# Side-chain replacements in an antibody Fv against YwpF

Target, the uncharacterized Bacillus subtilis protein YwpF: MKTFKLVDLNVERVDKEEQSIEQFPLIDGLIINKEDGENHWLIEALVQKEHLSFFEQLQNSQSEAKVFVTITKKSNRPAQLTAAVKNIVKLEESIQVLLYGQMVTRKQQGTETILESLVKEGYTGTKLIEAFKQKL

Starting binder, with VH and VL each numbered sequentially: VH: QVQLVQSGAEVKKPGASVKVSCKASGYTFTNRDINWMRQAPGQGLEWMGWIRPKNGETTYADKFQGRVTFTLDTSISTAYMELSRLRSDDTAVYYCARAWKVSDSTILAKWGQGTLVTVSS VL: DVVMTQSPLSLPVTLGQPASISCRSSQSLGMDFTLGALHWYLQKPGQSPQLLIYLGSNRAWGVPDRFSGSGSGTDFTLKISRVEAEDVGVYYCMQGREEPFTFGQGTKLEIK

Predicted starting complex, target first:
């Protein structure tokens, strides 16, 4: 398992055919790559207690949601997951929310597309392999 | 249902001012920035700036700085855009939009129906 | 200011055929090309713009899956796999990362 600091969390809500994306200021946060070969990630988010009803409603819906995370530094690029709320722990002034799901990878754009473009640019042999590794 | 309902069309003379309203419903008004755009006839879209209902903070595109003012009436969930010293090239459809934010990205998710402002002598 | 350049500006398409619209930004819209700060809008005749695609490739709720977005860095593409009559209108790309937020010039899609 590899653990990283979670610095920004946004969660999609779809309610009565209305879509919104909610930002959740983090008191603290961690994101954990389970490294299980199935691309599962765990999100532990400490947020203000006022957000309890949002996460309870999401948990009760038993559905996955789009989740956008920023890891390590706020200047880093956001990543996307499809995740569900697994657990909510109520604390004195805050809640701890556990989300579990899968990272949306660049594989959805197709590794074949990357290879095709590199071949069109004239890369062959070992140079093709090295160029492909840099694009992953 | 999220809706943004704008005030009706206006005809103004050069040098006048216009104030367009944008009434929001179906969400908590103070949670989302309202952005303003315009579209001259047969032309593309131009961003004018935003206002943050939570604290009244505003940003204006440089082109409109000094002529445009964004205001709010949070008691009726309404944003206003006032453009002064109107010129004939201010003739456009004016739009408000509710934004989503993801990290450093702003998405203009829901738009009002638009308000035609015609400036003619 | 970030300049957004669309191509083509006019796109006549036979009903049922694919369509592709390109958008290029003068600056990178993020280090994560799958989540670039690049959004697509459709303005149908007589209507206000409506969100189609956000953050490069995410469809807004209710947008048919024949619409897809892709691209990275400075180069982005909107694709329609099979054009329907209801797809007629002007398509705009928009960058939402750096103020002033800027739009492409628009691509007018028509059925020929």
């Amino acid at each position: 398992m590899k653990t990283f600091k979670l610095v920004d969390l946004n969660v999609e809500r779809v309610d009565k055919e209305e879509q919104s994306i909610e930002q959740f200021p983090l008191i603290d946060g961690l994101i954990i790559n389970k490294e299980d070969g199935e691309n599962h990630w765990l999100i532990e988010a400490l947020v203000q207690k006022e957000h309890l009803s949002f996460f309870e409603q999401l948990q009760n819906s038993q559905s996955e949601a789009k989740v956008f995370v920023t890891i390590t530094k706020k200047s880093n690029r956001p990543a996307q997951l499809t995740a569900a709320v697994k657990n909510i722990v109520k604390l004195e002034e805050s809640i701890q929310v556990l989300l579990y799901g899968q990272m949306v990878t660049r594989k959805q754009q197709g590794t074949e597309t990357i290879l095709e473009s590199l071949v069109k640019e004239g890369y062959t042999g070992t140079k093709l392999i090295e160029a492909f590794k840099q694009k992953l | 249902q999220v809706q943004l309902v704008q005030s009706g069309a206006e005809v103004k003379k050069p040098g006048a001012s216009v104030k367009v309203s944008c009434k929001a419903s179906g969400y908590t008004f103070t949670n989302r920035d309202i952005n303003w755009m315009r579209q001259a006839p047969g032309q593309g879209l131009e961003w004018m700036g935003w206002i943050r209902p939570k604290n009244g903070e505003t940003t204006y595109a440089d082109k409109f700085q000094g002529r445009v003012t964004f205001t709010l009436d949070t008691s009726i969930s309404t944003a206003y855009m006032e453009l002064s010293r109107l010129r004939s090239d201010d003739t456009a459809v004016y739009y408000c939009a509710r934004a989503w934010k993801v990290s450093d990205s702003t998405i203009l998710a829901k738009w009002g129906q638009g308000t035609l402002v015609t400036v003619s002598s | 200011d970030v300049v957004m350049t669309q191509s083509p500006l006019s796109l006549p398409v036979t009903l049922g055929q694919p369509a592709s619209i390109s958008c290029r930004s003068s600056q990178s819209l993020g280090m994560d090309f799958t989540l670039g700060a690049l959004h697509w809008y459709l303005q149908k005749p007589g209507q206000s713009p409506q969100l189609l695609i956000y953050l490069g490739s995410n469809r807004a709720w209710g947008v048919p899956d024949r619409f897809s977005g892709s691209g990275s860095g400075t180069d982005f593409t909107l694709k329609i796999s099979r054009v329907e009559a209801e797809d007629v209108g002007v398509y705009y790309c928009m960058q939402g990362r750096e103020e002033p937020f800027t739009f492409g010039q628009g691509t007018k899609l028509e059925i020929k």

All structures and effects on binding came from computational prediction, and none was measured.

## Design 1

VH Lys101→Gln and Val102→Leu in CDR-H3 accompanied VL Asp32→Glu in CDR-L1. Lys101 had grazed target Asn10 and Gln23, Val102 had rested against target Ile21 and Phe68, and Asp32 had lacked a steady partner. The predicted interface was far worse than that of the reference, the starting binder. No reliable pose emerged, so contacts could not explain the loss.

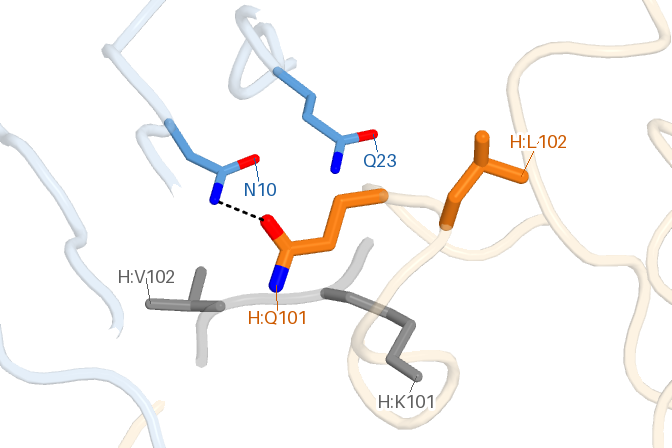
VH Val102→Leu and Lys101→Gln (old side chains gray, new orange) near target Asn10 and Gln23 (blue), with the old binder overlaid on the new pose. Throughout, dashed lines are the polar contacts of just the one model drawn; the text counts only contacts that most of the models share.

## Design 2

VH Val102→Asn came with VL Met31→Gln and Tyr54→Asp. Val102 and framework Tyr54 had both touched target Ile21, Tyr54 also hydrogen-bonding to target Gln19, while Met31 had no steady contact. Modelled association was strongly disfavored relative to the reference. The pose was uncertain, but placing polar groups against a hydrophobic patch may have been costly.

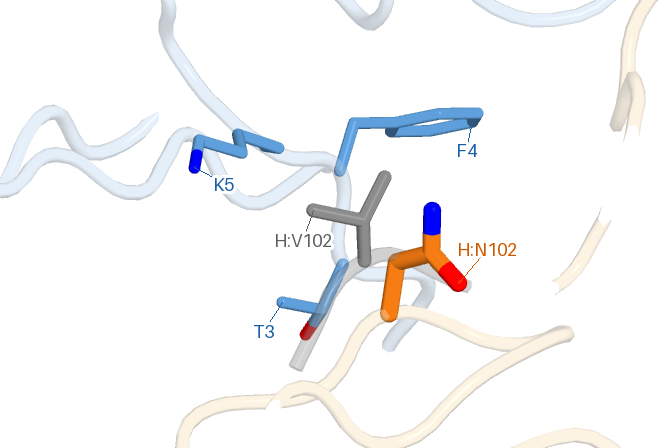
VH Val102→Asn, overlaid, with target Thr3, Phe4 and Lys5.

## Design 3

VH Trp100→Tyr and Val102→Asn joined VL Trp61→Lys in CDR-L2. Trp100 had covered target Gln19, Ser20 and Ile21, and Trp61 target Val14, Glu17 and Gln19. With these replacements, affinity was expected to fall sharply. Again no pose was trustworthy. Designs 1 to 3 all replaced VH Val102, which implicated it without isolating it, and none was kept.

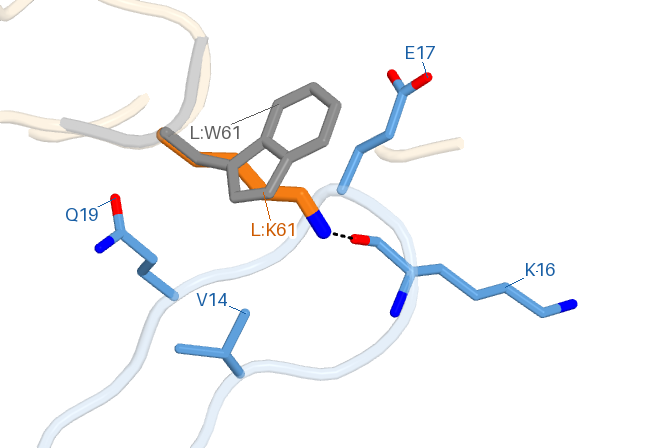
VL Trp61→Lys, overlaid, with target Val14, Lys16, Glu17 and Gln19.

## Design 4

VL Ala60→Ser added a hydroxyl to a CDR-L2 residue that had brushed target Gln19. This seemed to leave predicted affinity where it was, and the reference stood. Serine hydrogen-bonded to Gln19, perhaps only repaying the cost of displacing water.

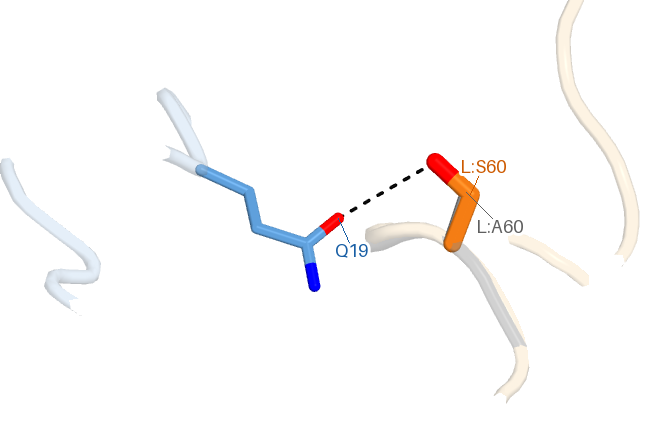
VL Ala60→Ser, overlaid, with target Gln19.

## Design 5

VH Ser103→Gly and VL Leu35→Val trimmed CDR-H3 and CDR-L1 side chains. Both had touched target Pro78, with Leu35 also reaching target Phe68, Ala79 and Gln80. The computed interface was likely better, and this design became the reference.

VL Val35 kept target Phe68 and Pro78 and formed a backbone-to-backbone hydrogen bond with the latter, while VH Gly103 made only glancing contacts. VL Asp32 gained a backbone bond to target Arg106. Smaller side chains may have let the loops settle closer, though neither replacement was tested alone.

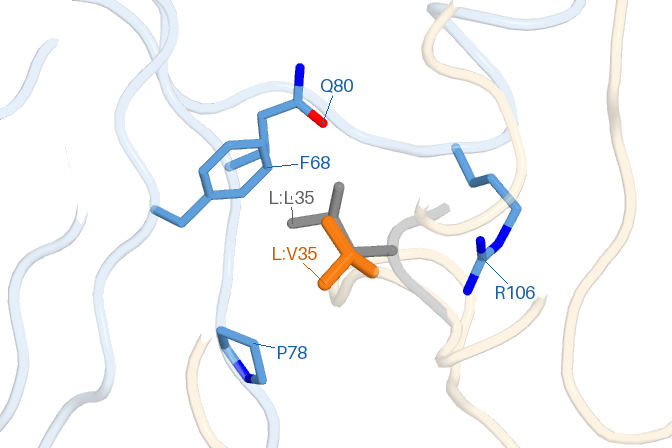
VL Leu35→Val, overlaid, with target Phe68, Pro78, Gln80 and Arg106.

## Design 6

VL Thr34→Gly removed a CDR-L1 side chain lying against target Arg77 and Pro78. Predicted association was on par with the reference, which stayed. Glycine merely grazed target Val104, and both backbone bonds from design 5 disappeared. A new salt bridge from VL Asp32 to target Arg77 possibly compensated.

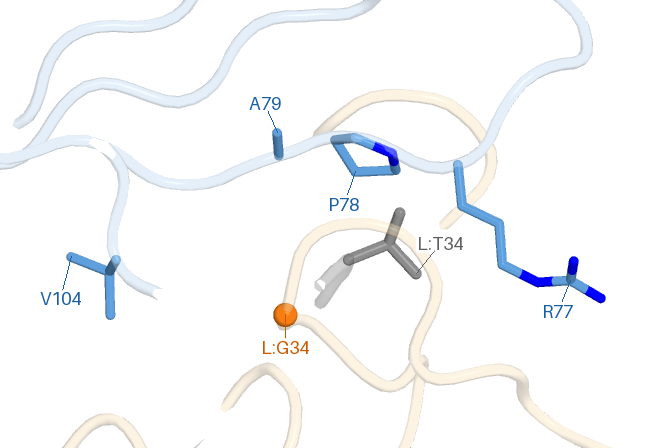
VL Thr34→Gly with target Arg77, Pro78, Ala79 and Val104.

## Design 7

VH Phe29→Ser changed a CDR-H1 residue without steady contacts, and VH Trp100→Phe shrank the ring over target Gln19, Ser20 and Ile21. Affinity was expected to hold steady, and neither was retained. Although the pose shifted, VH Phe100 covered the same residues, suggesting that a smaller aromatic ring sufficed.

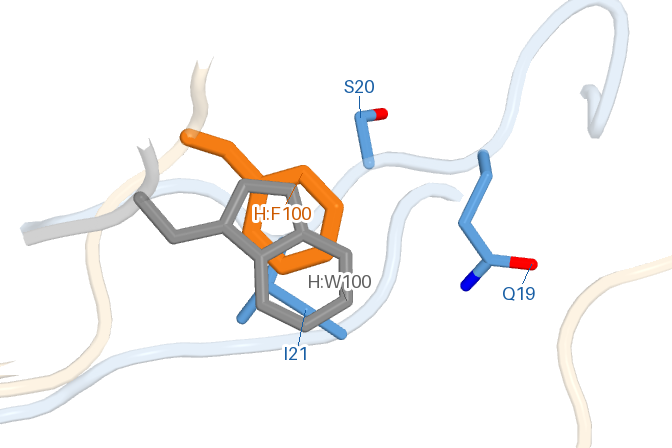
VH Trp100→Phe with target Gln19, Ser20 and Ile21.

## Design 8

VH Arg32→Tyr replaced a CDR-H1 residue that had salt-bridged target Glu22 and hydrogen-bonded to the backbone of target Ile21. Predicted affinity appeared slightly higher, making this the reference. Tyrosine only skimmed that strand, so its own contacts did not explain the gain. Elsewhere, VL Asp32 traded its backbone bond with target Arg106 for a salt bridge.

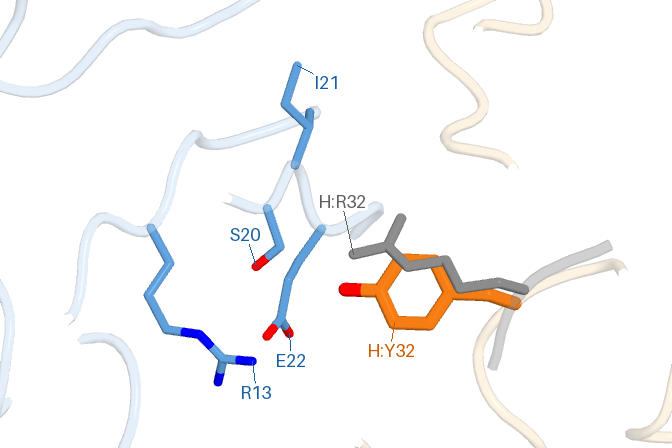
VH Arg32→Tyr with target Arg13, Ser20, Ile21 and Glu22.

## Design 9

VH Tyr32→Leu removed the ring skimming target Ser20, Ile21 and Glu22. The modelled interface likely equalled that of the reference, so tyrosine remained. Leucine found no steady partner, while VH Arg98 gained a salt bridge to target Glu18. Direct contact from VH position 32 seemed dispensable.

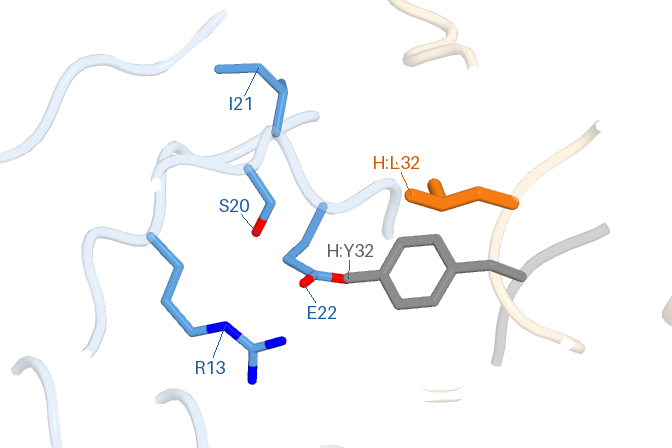
VH Tyr32→Leu with target Arg13, Ser20, Ile21 and Glu22.

## Design 10

VL Asn58→Phe replaced a CDR-L2 amide hydrogen-bonded to target Lys66 and Gln80. Computed association was level with the reference, which was retained. The ring lay against target Phe68 and Gln80 in a shifted pose, so new packing may have offset the lost bonds.

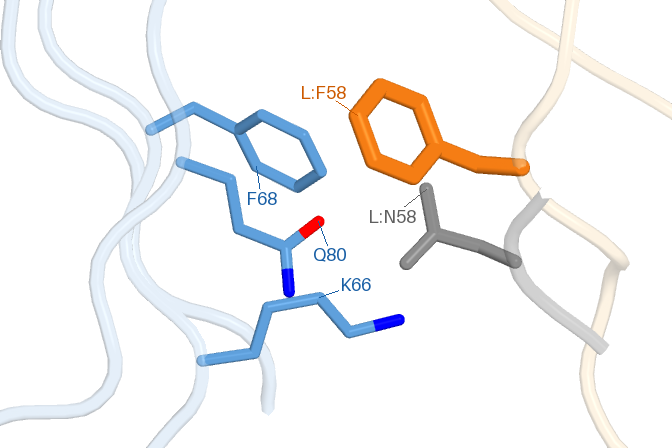
VL Asn58→Phe with target Lys66, Phe68 and Gln80.

## Design 11

VH Asp104→Ile in CDR-H3 accompanied VL Met31→Asp and Gly36→Ser in CDR-L1. Only Asp104 had held a steady partner, salt-bridging target Arg77. With all three, affinity was expected to rise, and this became the reference.

VH Ile104 pressed against target Ser75 and Arg77, VL Asp31 grazed target Arg77 and Arg106, and VL Ser36 made no lasting contact. Exposed salt bridges often contribute little, so packing plus a nearby negative charge may have served better, but the credit belonged to the group.

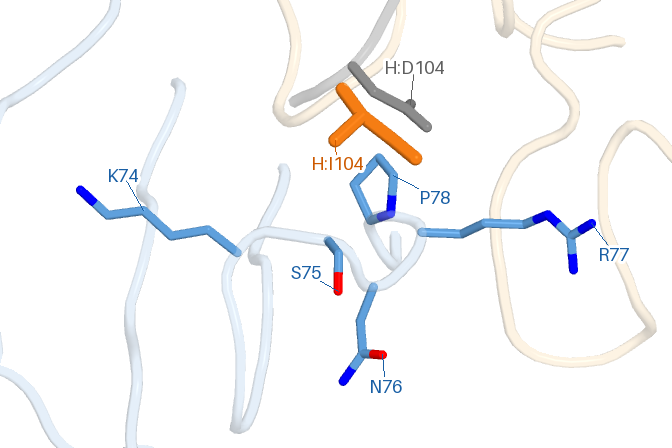
VH Asp104→Ile with target Lys74, Ser75, Asn76, Arg77 and Pro78.

## Design 12

VH Tyr32→Phe removed the hydroxyl from a ring lightly touching target Ser20, Ile21 and Glu22. This apparently left modelled affinity unchanged, and it was not kept. Phenylalanine leaned on target Ser20 and Glu22, but VL Tyr54 lost contacts with target Glu12 and Ile21, perhaps cancelling any benefit.

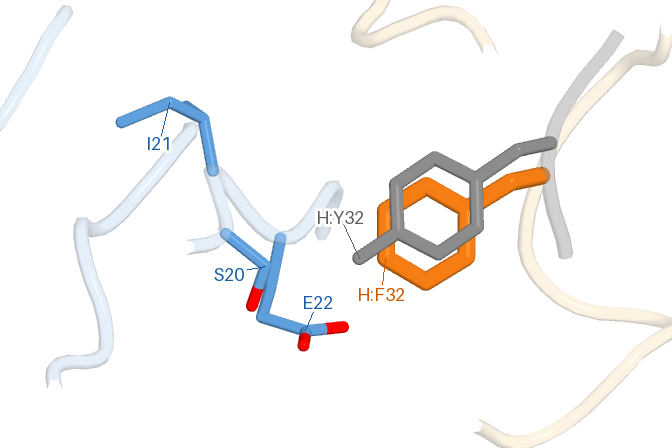
VH Tyr32→Phe with target Ser20, Ile21 and Glu22.

## Design 13

VL Arg97→Leu removed a CDR-L3 positive charge close to target Arg77. The predicted interface was slightly better, and this became the reference. Leucine settled against Arg77, plausibly exchanging repulsion between like charges for modest packing.

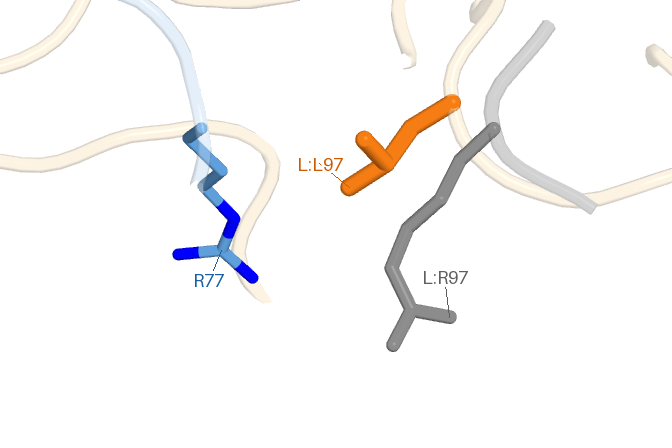
VL Arg97→Leu with target Arg77.

## Design 14

VH Gly103→Thr came with VL Asp32→His and Arg59→Tyr. Through their backbones, Gly103 had bonded to target Asp8 and Asn10, and Asp32 to target Arg106. Arg59, in CDR-L2, had brushed target Gln19 and Lys66. Predicted association was disfavored relative to the reference, which stayed.

All three new residues found partners: VH Thr103 at target Asp8, Asn10 and Thr70, VL His32 at target Lys107 and Leu136, and VL Tyr59 at target Gln19. However, the Arg106 bond vanished and VH Ile104 left target Ser75 and Arg77, losses that may have outweighed the gains.

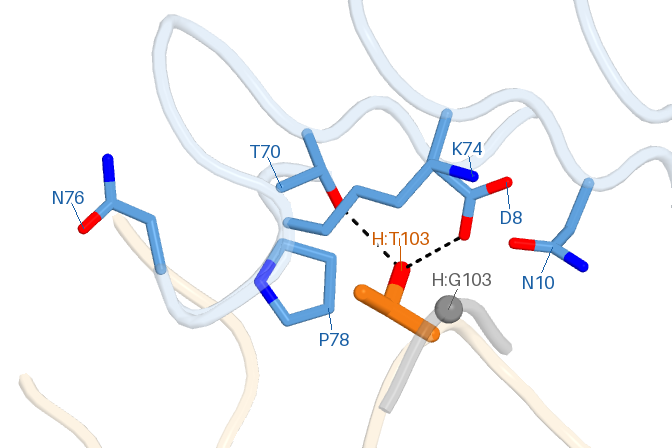
VH Gly103→Thr with target Asp8, Asn10, Thr70, Lys74, Asn76 and Pro78.

## Design 15

VH Tyr32→Phe was tried in the current reference, where tyrosine hydrogen-bonded to target Ser20. Affinity was predicted to hold steady, and tyrosine stayed. Phenylalanine rested against Ser20 instead, again suggesting that the hydroxyl mattered little.

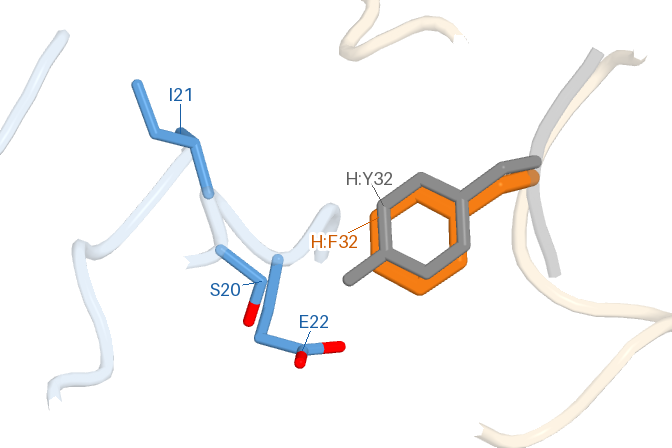
VH Tyr32→Phe with target Ser20, Ile21 and Glu22.

## Design 16

VH Ser105→Ile enlarged a CDR-H3 residue that had scarcely reached target Pro78. It seemed to leave computed affinity higher and was carried forward. Isoleucine packed against Pro78, whose nonpolar ring probably suited a hydrocarbon neighbor better than a hydroxyl.

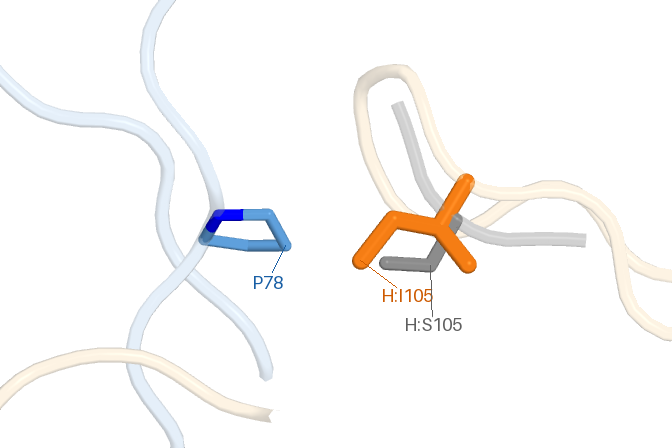
VH Ser105→Ile with target Pro78.

## What the predictions favored

Design 16 was the best overall, with a confidently modelled interface predicted to be far better than the starting one. It carried VH Arg32→Tyr, Ser103→Gly, Asp104→Ile and Ser105→Ile, with VL Met31→Asp, Leu35→Val, Gly36→Ser and Arg97→Leu.

Final binder: VH: QVQLVQSGAEVKKPGASVKVSCKASGYTFTNYDINWMRQAPGQGLEWMGWIRPKNGETTYADKFQGRVTFTLDTSISTAYMELSRLRSDDTAVYYCARAWKVGIITILAKWGQGTLVTVSS VL: DVVMTQSPLSLPVTLGQPASISCRSSQSLGDDFTVSALHWYLQKPGQSPQLLIYLGSNRAWGVPDRFSGSGSGTDFTLKISRVEAEDVGVYYCMQGLEEPFTFGQGTKLEIK

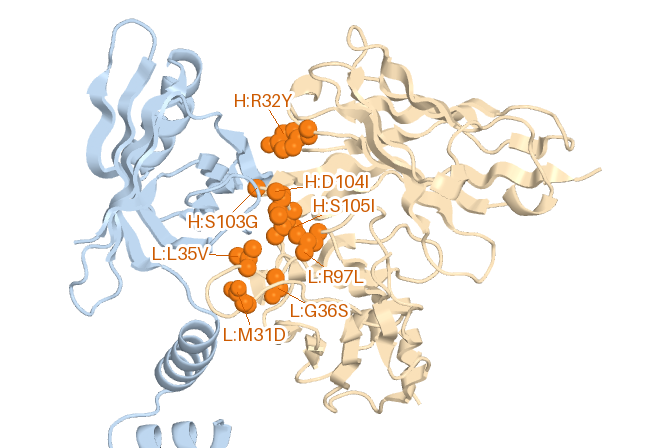
The final complex, with the target pale blue, the binder pale orange and side chains differing from the start as orange spheres.

The predictions favored nonpolar cover for target Ile21, Phe68 and Pro78, supplied by VH Val102 and Ile105 and VL Val35 and Leu55. Aromatic residues at VH 100, VL 54 and VL 61 lined the stretch around target Gln19. Beside target Arg77, aliphatic side chains were favored at VL 97 and, within a combined replacement, VH 104. Compact residues at VH 103 and VL 35, introduced together, made backbone bonds to target Asn10 and Pro78. VH 32 accepted tyrosine, phenylalanine or leucine about equally.

The predictions argued mildly against positive charge beside target Arg77, and strongly against combinations that replaced VH Val102, including those putting charges at VL 54 or 61. Extra hydrogen bonds were no guarantee of improvement, particularly when existing packing was lost.